# Redesigning a minibinder against RsfA

The target is the anti-sigma-F factor antagonist RsfA from Actinomycetes.

Target sequence: MNPTQAGSFTTPVSNALKATIQHHDSAVIIHARGEIDAANEHTWQDLVTKAAAATTAPEPLVVNLNGLDFMGCCAVAVLAHEAERCRRRGVDVRLVSRDRAVARIIHACGYGDVLPVHPTTESALSAT

Starting binder sequence: QNFFFGAAMKNFKNIKEVEEFYDKLLKKMVKRARERGEVNSPKFRRELREALNDYQAVMERFQ

Here is the predicted structure of the unmutated complex.
Amino acid sequence: MNPTQAGSFTTPVSNALKATIQHHDSAVIIHARGEIDAANEHTWQDLVTKAAAATTAPEPLVVNLNGLDFMGCCAVAVLAHEAERCRRRGVDVRLVSRDRAVARIIHACGYGDVLPVHPTTESALSAT
Amino acid sequence: QNFFFGAAMKNFKNIKEVEEFYDKLLKKMVKRARERGEVNSPKFRRELREALNDYQAVMERFQ
Repeated sequence: MNPTQAGSFTTPVSNALKATIQHHDSAVIIHARGEIDAANEHTWQDLVTKAAAATTAPEPLVVNLNGLDFMGCCAVAVLAHEAERCRRRGVDVRLVSRDRAVARIIHACGYGDVLPVHPTTESALSAT
Repeated sequence: QNFFFGAAMKNFKNIKEVEEFYDKLLKKMVKRARERGEVNSPKFRRELREALNDYQAVMERFQ
């Protein structure tokens, strides 16, 4: 029973999901930090859904992953399914990570064709 | 110390070969973890992180 002990004063904040939603001129940007896994998948889902709802075509929804220490396949699936929904209404979902490993995880989880990864926020904002 | 482990010992010609190799490796790891219901386990998370660390080390040789 490993989950019960984290009640100590030392629970690392950097392991929890922290995110903000920024409305930037002609885009909505999620800034995610920490870790995303099955334990916080529903929080991630709600956040992505909310940001997507705030994004109006032709604005992109940009997801900045540079603050993440880990992103499991369930978290990638959340983004992929939202990206498909957004595409049908003209909203492009673009990911940002300077770490090429993120693209490898996305491909490994089966979503490489759906979720393009940009090296910088500027690149993601400039894409057509 | 000039030693390499795992995929770092392979002679990759370019970044594309590295990415193709790790795409195949990681897909196998995820598929196996899904079949065993372990894709969200701490053990699989550790295995995934180790593979990605190896990938990053190999990629640094080309950047």

Every structure and outcome described here is a computational prediction, not a laboratory measurement.

Variant 1. As a result of Y22F, D23F, K27M and N40S, predicted affinity falls far below that of the starting design. In the starting binder, Asp23 forms a salt bridge with target Arg104, Lys27 rests against target Ala108, and Asn40 meets target Ala38, while Tyr22 makes no consistent contact. The variant cannot be placed reliably on the target, so its contacts are unknown. Removing the negative charge beside Arg104 is a plausible cause, although the other replacements may contribute. The starting design is kept.

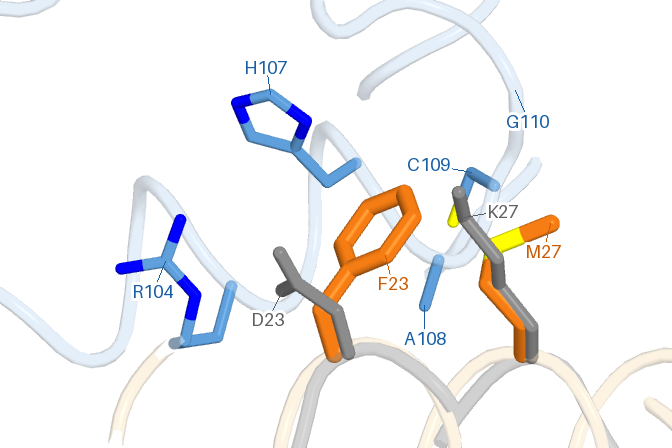
D23F and K27M overlaid on the earlier pose near target Arg104, His107 and Ala108, with old side chains gray, new ones orange and target residues blue. Each close-up shows one of several predicted models, with close polar atoms joined by dashes; only those that persist from model to model count as bonds in the text.

Variant 2. The binder with E19D and R45K is expected to bind more avidly than the starting design. Both replacements preserve charge and partners: Asp19, in the binder's helix 2, still pairs with target Arg100 and Arg104, and Lys45, in helix 3, still pairs with target Glu35 and Asp37 while lying against Phe70. Elsewhere, binder Arg49 gains a salt bridge to target Glu35, and binder Leu52 and Met59 lose packing. The shorter side chains may let the charged groups settle more favorably, but neither can be credited alone. Both are carried forward.

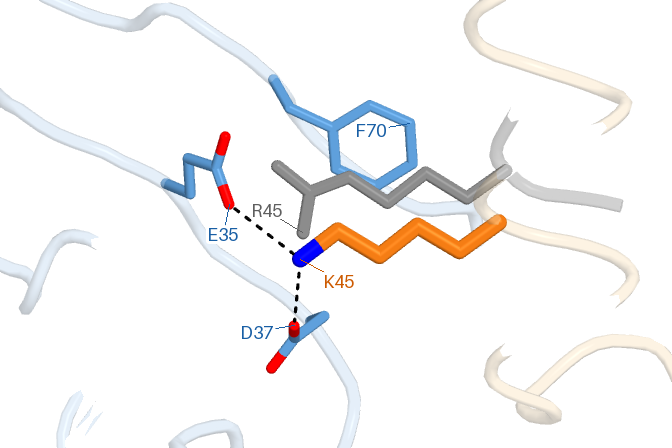
R45K beside target Glu35, Asp37 and Phe70.

Variant 3. Compared with the best design so far, the variant with Y55R and Q56S is predicted to bind far worse. Binder Tyr55 ordinarily lies against target Arg100, Ala101 and Arg104, and binder Gln56 forms a hydrogen bond with target Asp99. No dependable bound arrangement emerges for the variant. Arginine at position 55 removes an aromatic surface and would bring positive charge close to the target's arginines, which probably disfavors association.

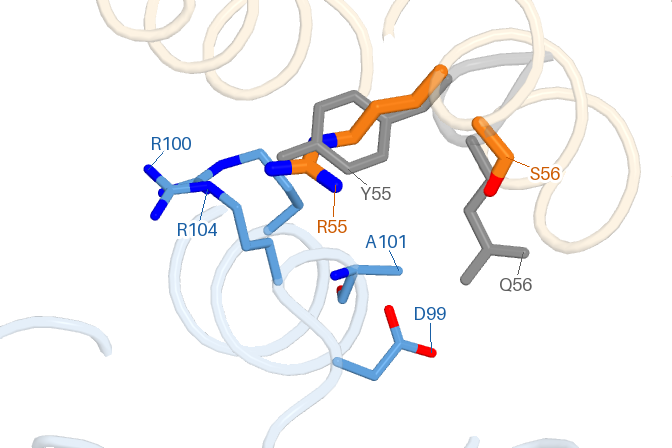
Y55R and Q56S overlaid on the earlier pose near target Asp99, Arg100, Ala101 and Arg104.

Variant 4. With D19E and Y55F, computed affinity holds about level. The binder's restored Glu19 pairs with target Arg100 and Arg104 just as Asp19 does, and its Phe55 covers the same target residues as tyrosine. Unless the replacements offset each other, this suggests that position 19 accepts either acid and that the ring at position 55 matters more than its hydroxyl group. Variant 2 remains the best design so far.

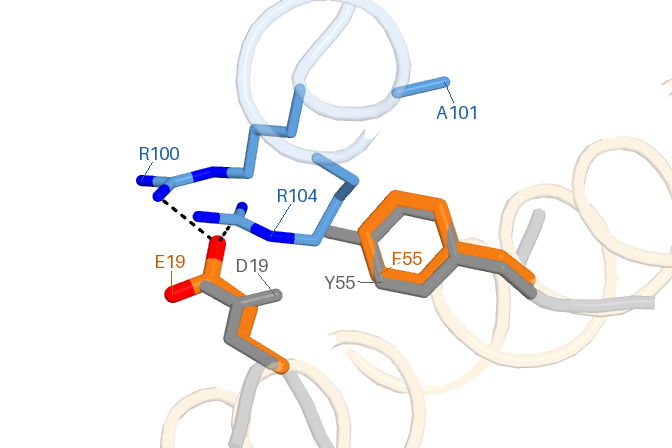
Y55F and D19E beside target Arg100, Ala101 and Arg104.

Variant 5. The binder with Y55W and Q56K is expected to bind less avidly than the best design so far. Its Trp55 keeps the contacts with target Arg100, Ala101 and Arg104, while Lys56 turns the hydrogen bond to target Asp99 into a salt bridge but leaves Ala101. Binder Leu52 gains packing, whereas binder Asp23 and Leu48 lose theirs against target Arg104 and Ile105, respectively. The larger side chains may shift the fit enough to outweigh the new charge pair. Neither is kept.

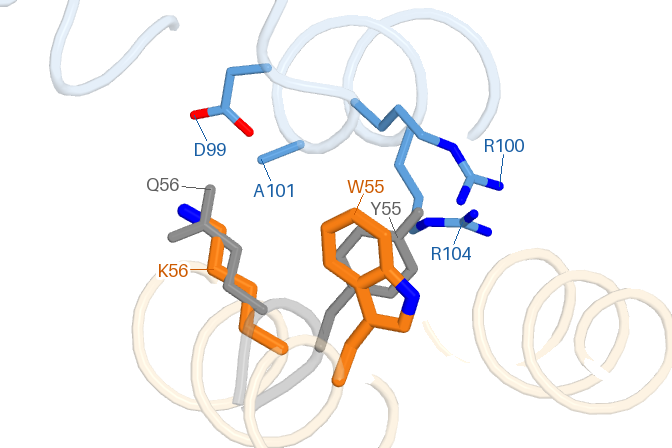
Y55W and Q56K beside target Asp99, Arg100, Ala101 and Arg104.

Variant 6. The combination of V30T, R34L, N40D and Y55G is judged far worse in modelled binding. In the best design so far, Val30 contacts target Cys73 and Ala108, Arg34 forms a hydrogen bond to the backbone of target Cys109, and Asn40 touches target Ala38. The variant's position on the target is uncertain. A leucine side chain cannot supply that hydrogen bond, and glycine removes the ring at binder position 55 altogether, so several losses may add up.

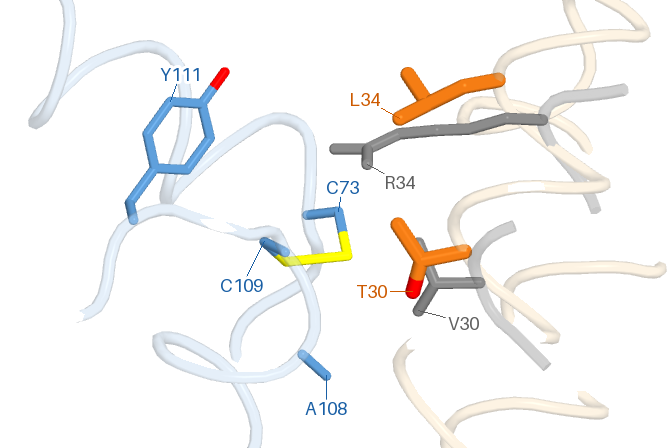
V30T and R34L near target Cys73, Ala108, Cys109 and Tyr111.

Variant 7. As a result of D23Q, V39I, R49N and L52Y, predicted affinity drops steeply. Neutral amides replace binder Asp23 and Arg49, the salt-bridge partners of target Arg104 and Glu35. Larger side chains also replace binder Val39, which touches target Cys73, and Leu52, which only grazes target Ala101 and Arg104. Lost charge pairing and added bulk are both reasonable explanations, and with no trustworthy model of the complex, neither can be confirmed.

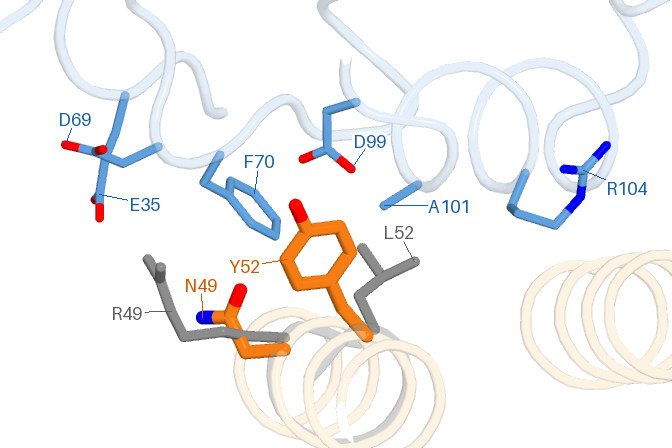
L52Y and R49N overlaid on the earlier pose near target Glu35, Phe70, Ala101 and Arg104.

Variant 8. The binder with Y22W, K27G, L52F and Q56E is expected to bind much less avidly than the best design so far. It finds no well-defined placement, so only the earlier contacts offer clues. Glycine removes the binder side chain that rests on target Ala108 and tends to destabilize helices. Binder Glu56 would put a negative charge beside target Asp99, where glutamine forms a hydrogen bond. The effect of the bulkier groups at binder positions 22 and 52, previously in light contact, is unresolved.

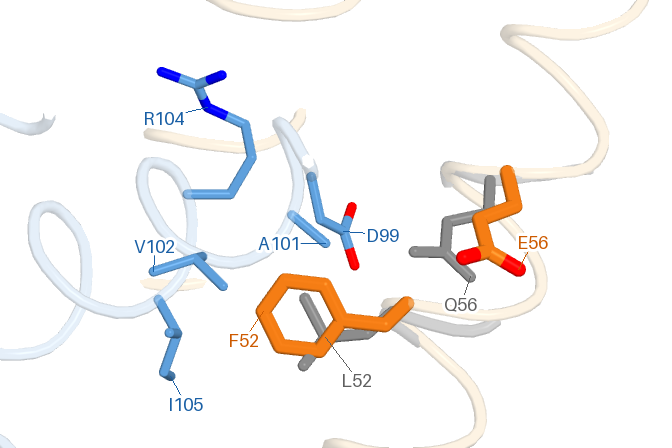
Q56E and L52F overlaid on the earlier pose near target Asp99, Ala101, Arg104 and Ile105.

Variant 9. Set against the best design so far, the variant with R34W, V39F, L48M and Y55F has far worse predicted binding. Its contacts cannot be assigned with confidence. Because Y55F is tolerated in variant 4, suspicion falls on the other replacements. These alter binder Arg34, which bonds to the backbone of target Cys109, Val39, which meets target Cys73, and Leu48, which lies against target Phe70 and Ile105. Large rings at positions 34 and 39 may be hard to accommodate.

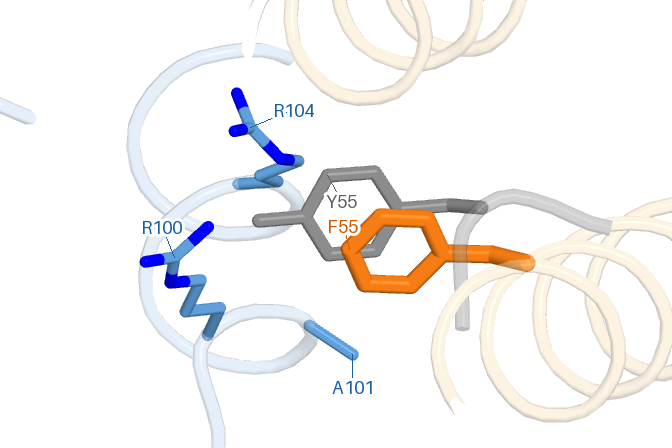
Y55F beside target Arg100, Ala101 and Arg104.

Variant 10. With D23Q, R34V, K45Y and L52V, computed affinity decreases sharply. The binder gives up the charge of Asp23 opposite target Arg104, the charge of Lys45 opposite target Glu35 and Asp37, and the side chain of Arg34 that reaches target Cys109. No reliable complex is predicted. Removing polar contacts across so much of the site seems a likelier cause than shortening the lightly engaged binder Leu52, although the effects are not separated.

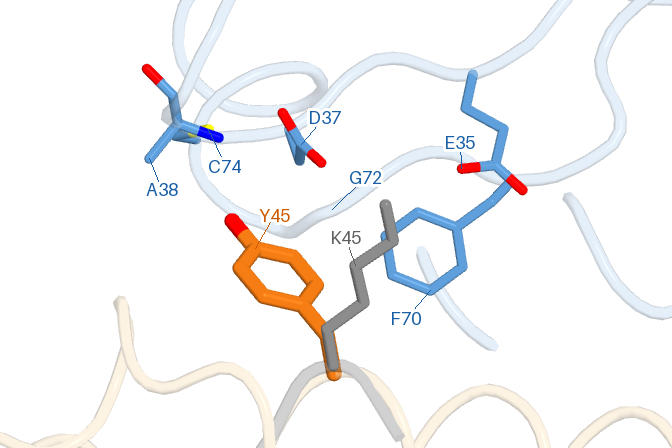
K45Y overlaid on the earlier pose near target Glu35, Asp37 and Phe70.

Variant 11. The binder with R34T, K45R, Y55R and M59Y is predicted to bind far less avidly than the best design so far. K45R merely restores an arginine that pairs with target Glu35 and Asp37 in the starting design, and binder Met59 only brushes target Arg100. More suspect are the short binder Thr34, unlikely to reach target Cys109, and Arg55, which would again face target Arg100 and Arg104. As in variant 3, the bound arrangement is unresolved.

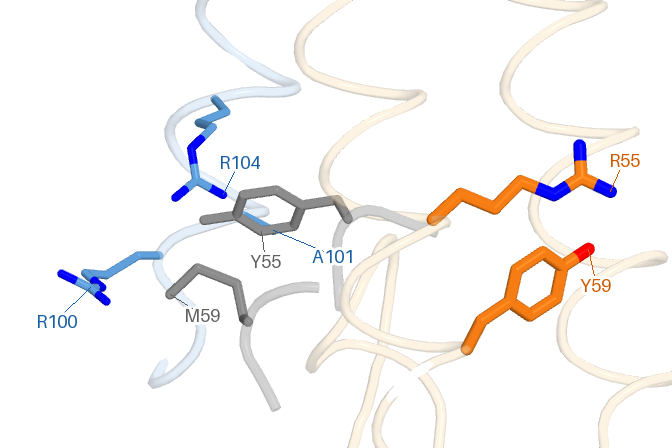
Y55R and M59Y near target Arg100, Ala101 and Arg104.

Variant 12. The V30F and L48Y variant is judged far worse in predicted binding. Binder Phe30 keeps target Cys73 and Ala108 and also reaches Ile105 and Cys109. Binder Tyr48 retains target Phe70 and Ile105 and adds a hydrogen bond to the backbone of Met71. Despite these and other gains, binder Arg34 loses its hydrogen bond to target Cys109, and binder Val39 and Arg49 leave target Cys73 and Phe70, respectively. The rings may gain their contacts by displacing neighbors, so more contact need not mean a better fit.

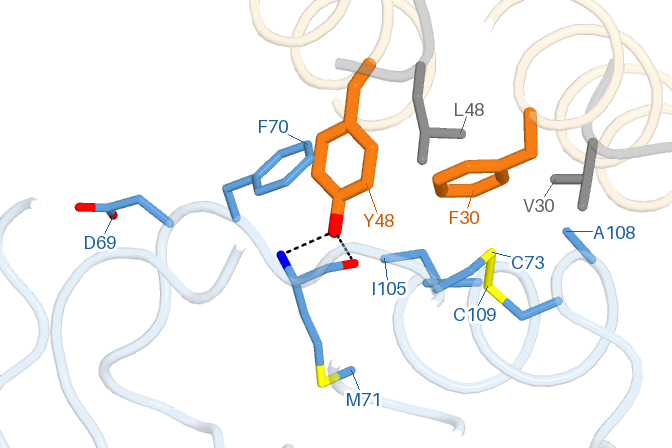
V30F and L48Y among target Phe70, Met71, Cys73, Ile105, Ala108 and Cys109.

Variant 13. As a result of K27M and K45Y, modelled affinity decreases. Binder Met27 rests on target Ala108 as lysine does. Binder Tyr45 lies against target Asp37, Phe70 and Gly72, but the salt bridges to Glu35 and Asp37 are gone. Since the contacts change mainly at position 45, the likely lesson is that a neutral ring cannot stand in for a positive charge beside this acidic loop. Variant 2 is still the best design so far.

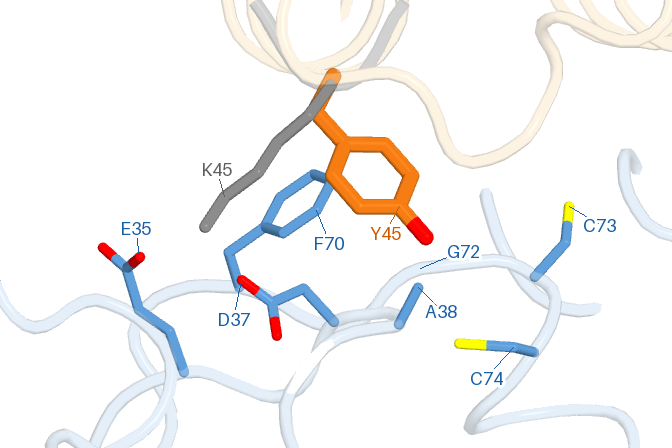
K45Y beside target Glu35, Asp37, Phe70 and Gly72.

Variant 14. The binder with L26V and M59L is expected to bind about as avidly as the best design so far. Its Val26 contacts target Ala108, where leucine contacts Arg104, and its Leu59 settles against target Arg100, which methionine only skims. Binder Asp23 adds a hydrogen bond to target His107, and binder Leu52 gains packing with target Ala101. Both replaced positions appear to tolerate a modest change of hydrophobic shape, but neither replacement is carried forward.

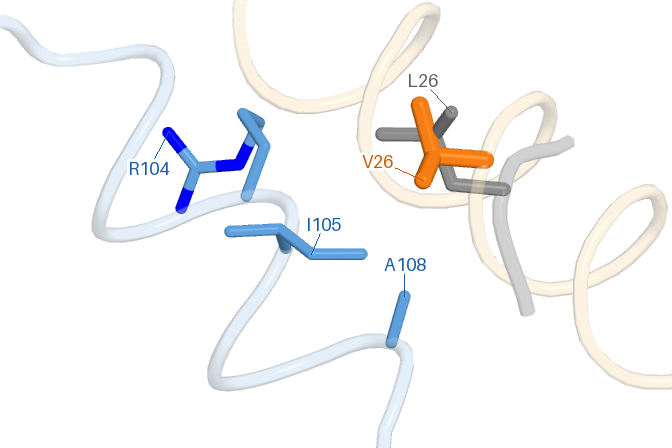
L26V beside target Arg104, Ile105 and Ala108.

Variant 15. Compared with the best design so far, the D23I and L48Y variant has much poorer computed binding. No convincing placement is found. Isoleucine cannot reproduce the salt bridge from binder Asp23 to target Arg104, and tyrosine again enlarges the binder side chain facing target Phe70 and Ile105. Each change echoes earlier unfavorable variants, which supports an acid at position 23 and leucine at 48 without isolating either.

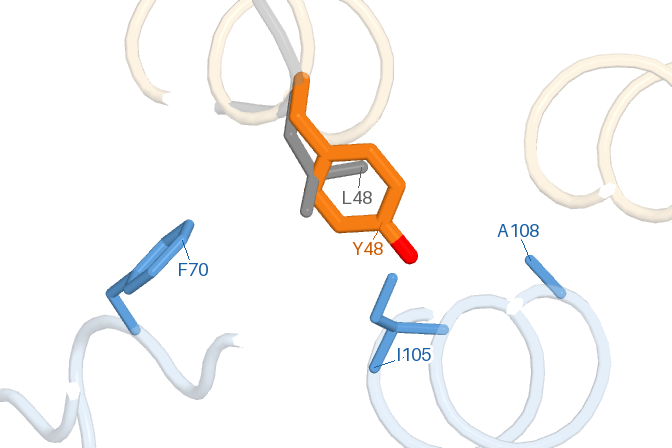
L48Y overlaid on the earlier pose near target Phe70, Ile105 and Ala108.

Variant 16. With D23T, L48V, R49Q and L52P, predicted affinity falls greatly. The binder loses the charges that pair with target Arg104 and Glu35, and its shorter Val48 may not reach target Phe70 and Ile105. Proline at position 52 lacks a backbone amide hydrogen and is likely to distort the binder's helix 3. Any of these could contribute, and the modelled complex is too uncertain to distinguish them.

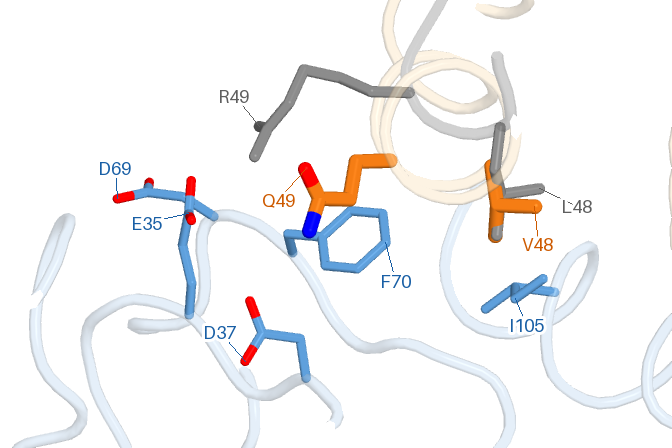
R49Q and L48V overlaid on the earlier pose near target Glu35, Phe70 and Ile105.

Variant 17. The binder with R34K, V39M, K45N and L52I is expected to bind less avidly than the best design so far. Its Lys34 scarcely reaches target Cys109 and lacks the backbone hydrogen bond, while Asn45 forfeits the salt bridges to target Glu35 and Asp37. Binder Met39 keeps target Cys73, and Ile52 fits against target Ala101 and Ile105, but binder Val30 and Leu48 lose target Cys73 and Ile105, respectively. The missing polar contacts probably outweigh any benefit at position 52.

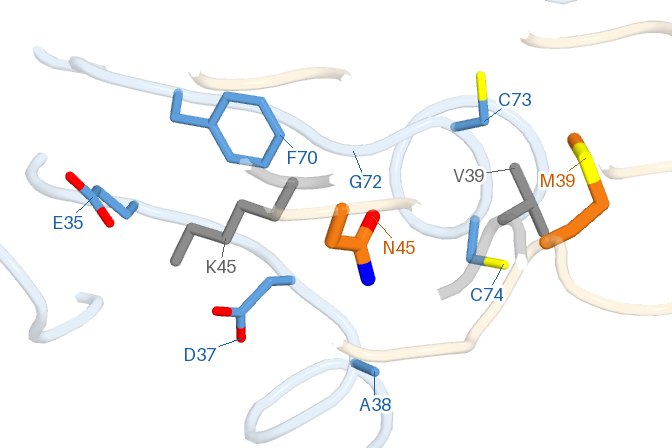
K45N and V39M near target Glu35, Asp37, Phe70 and Cys73.

Variant 18. Set against the best design so far, the variant with K16E, R49K, L52V and Q56H has better predicted binding. Binder Lys49 preserves the salt bridge to target Glu35 and the contact with Phe70. Binder Val52 sits against target Ile105, whereas leucine only grazes Ala101 and Arg104. Binder His56 keeps the hydrogen bond to target Asp99 and the contact with Ala101, and adds packing against Asp99. Binder Glu16, like the lysine it replaces, has no persistent target contact. A closer fit along helix 3 with polar partners intact may explain the gain. All four replacements are carried forward.

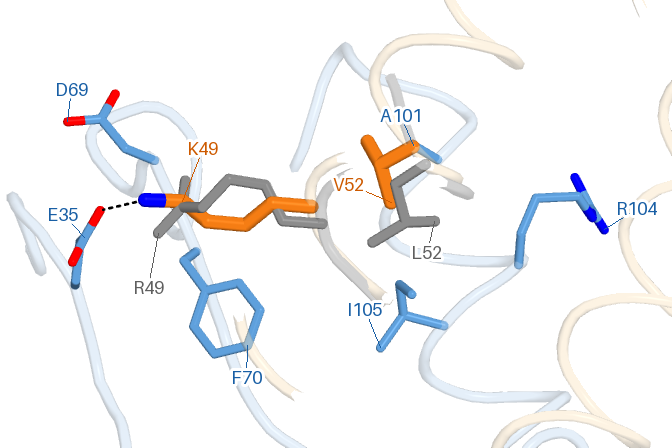
R49K and L52V near target Glu35, Phe70, Ala101 and Ile105.

Variant 19. With D54E and V58I, computed affinity stays about the same. Both positions lie in the binder's helix 3, and neither engages the target steadily before or after replacement. Little effect is expected from such conservative changes outside the contact surface, and they are not kept.

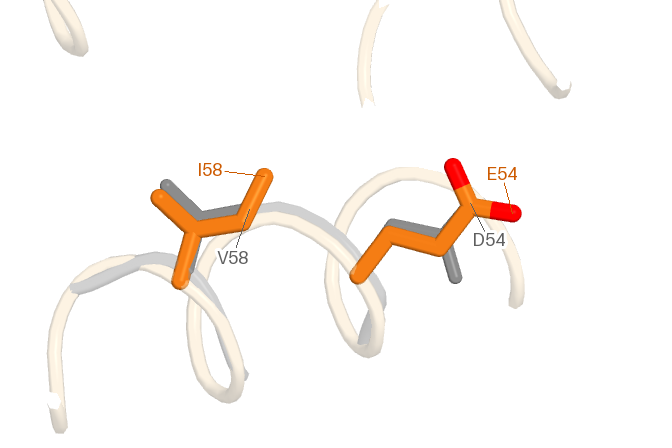
D54E and V58I, with no target residue close enough to be drawn.

The best design overall is variant 18. It carries K16E, E19D, R45K, R49K, L52V and Q56H, has a confidently modelled interface, and is predicted to bind far better than the starting design.

Final binder sequence: QNFFFGAAMKNFKNIEEVDEFYDKLLKKMVKRARERGEVNSPKFKRELKEAVNDYHAVMERFQ

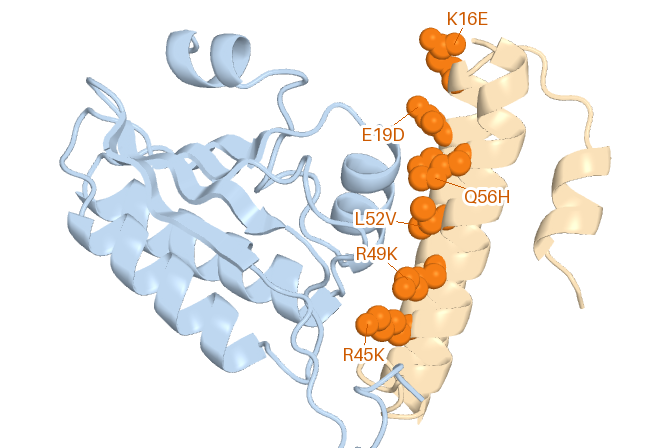
The whole final complex, with the target pale blue, the binder pale orange and side chains that differ from the start as orange spheres.

For RsfA, the predictions favor a binder that matches charge on both sides of a hydrophobic patch. Acids at binder positions 19 and 23 face the target's basic Arg100 and Arg104 region, and positive residues at 45 and 49, lysines in the best design, face its acidic Glu35 and Asp37 loop. Binder Arg34 supplies the length and donor groups to reach the backbone of target Cys109. Binder position 55 favors tyrosine or phenylalanine against target Arg100, Ala101 and Arg104, and position 56 favors a hydrogen-bonding partner for target Asp99, such as histidine or glutamine. Modest aliphatic side chains, the binder's Val30, Val39, Leu48 and Val52, suit the surface formed by target Phe70, Cys73, Ile105 and Ala108.

Because every variant combines replacements, these preferences are inferences. On that basis, the predictions argue against neutralizing binder positions 23, 45 or 49, replacing Arg34, putting arginine at 55 or glutamate at 56 beside like charges, crowding the aliphatic positions with aromatic rings, and introducing glycine or proline into the contact helices.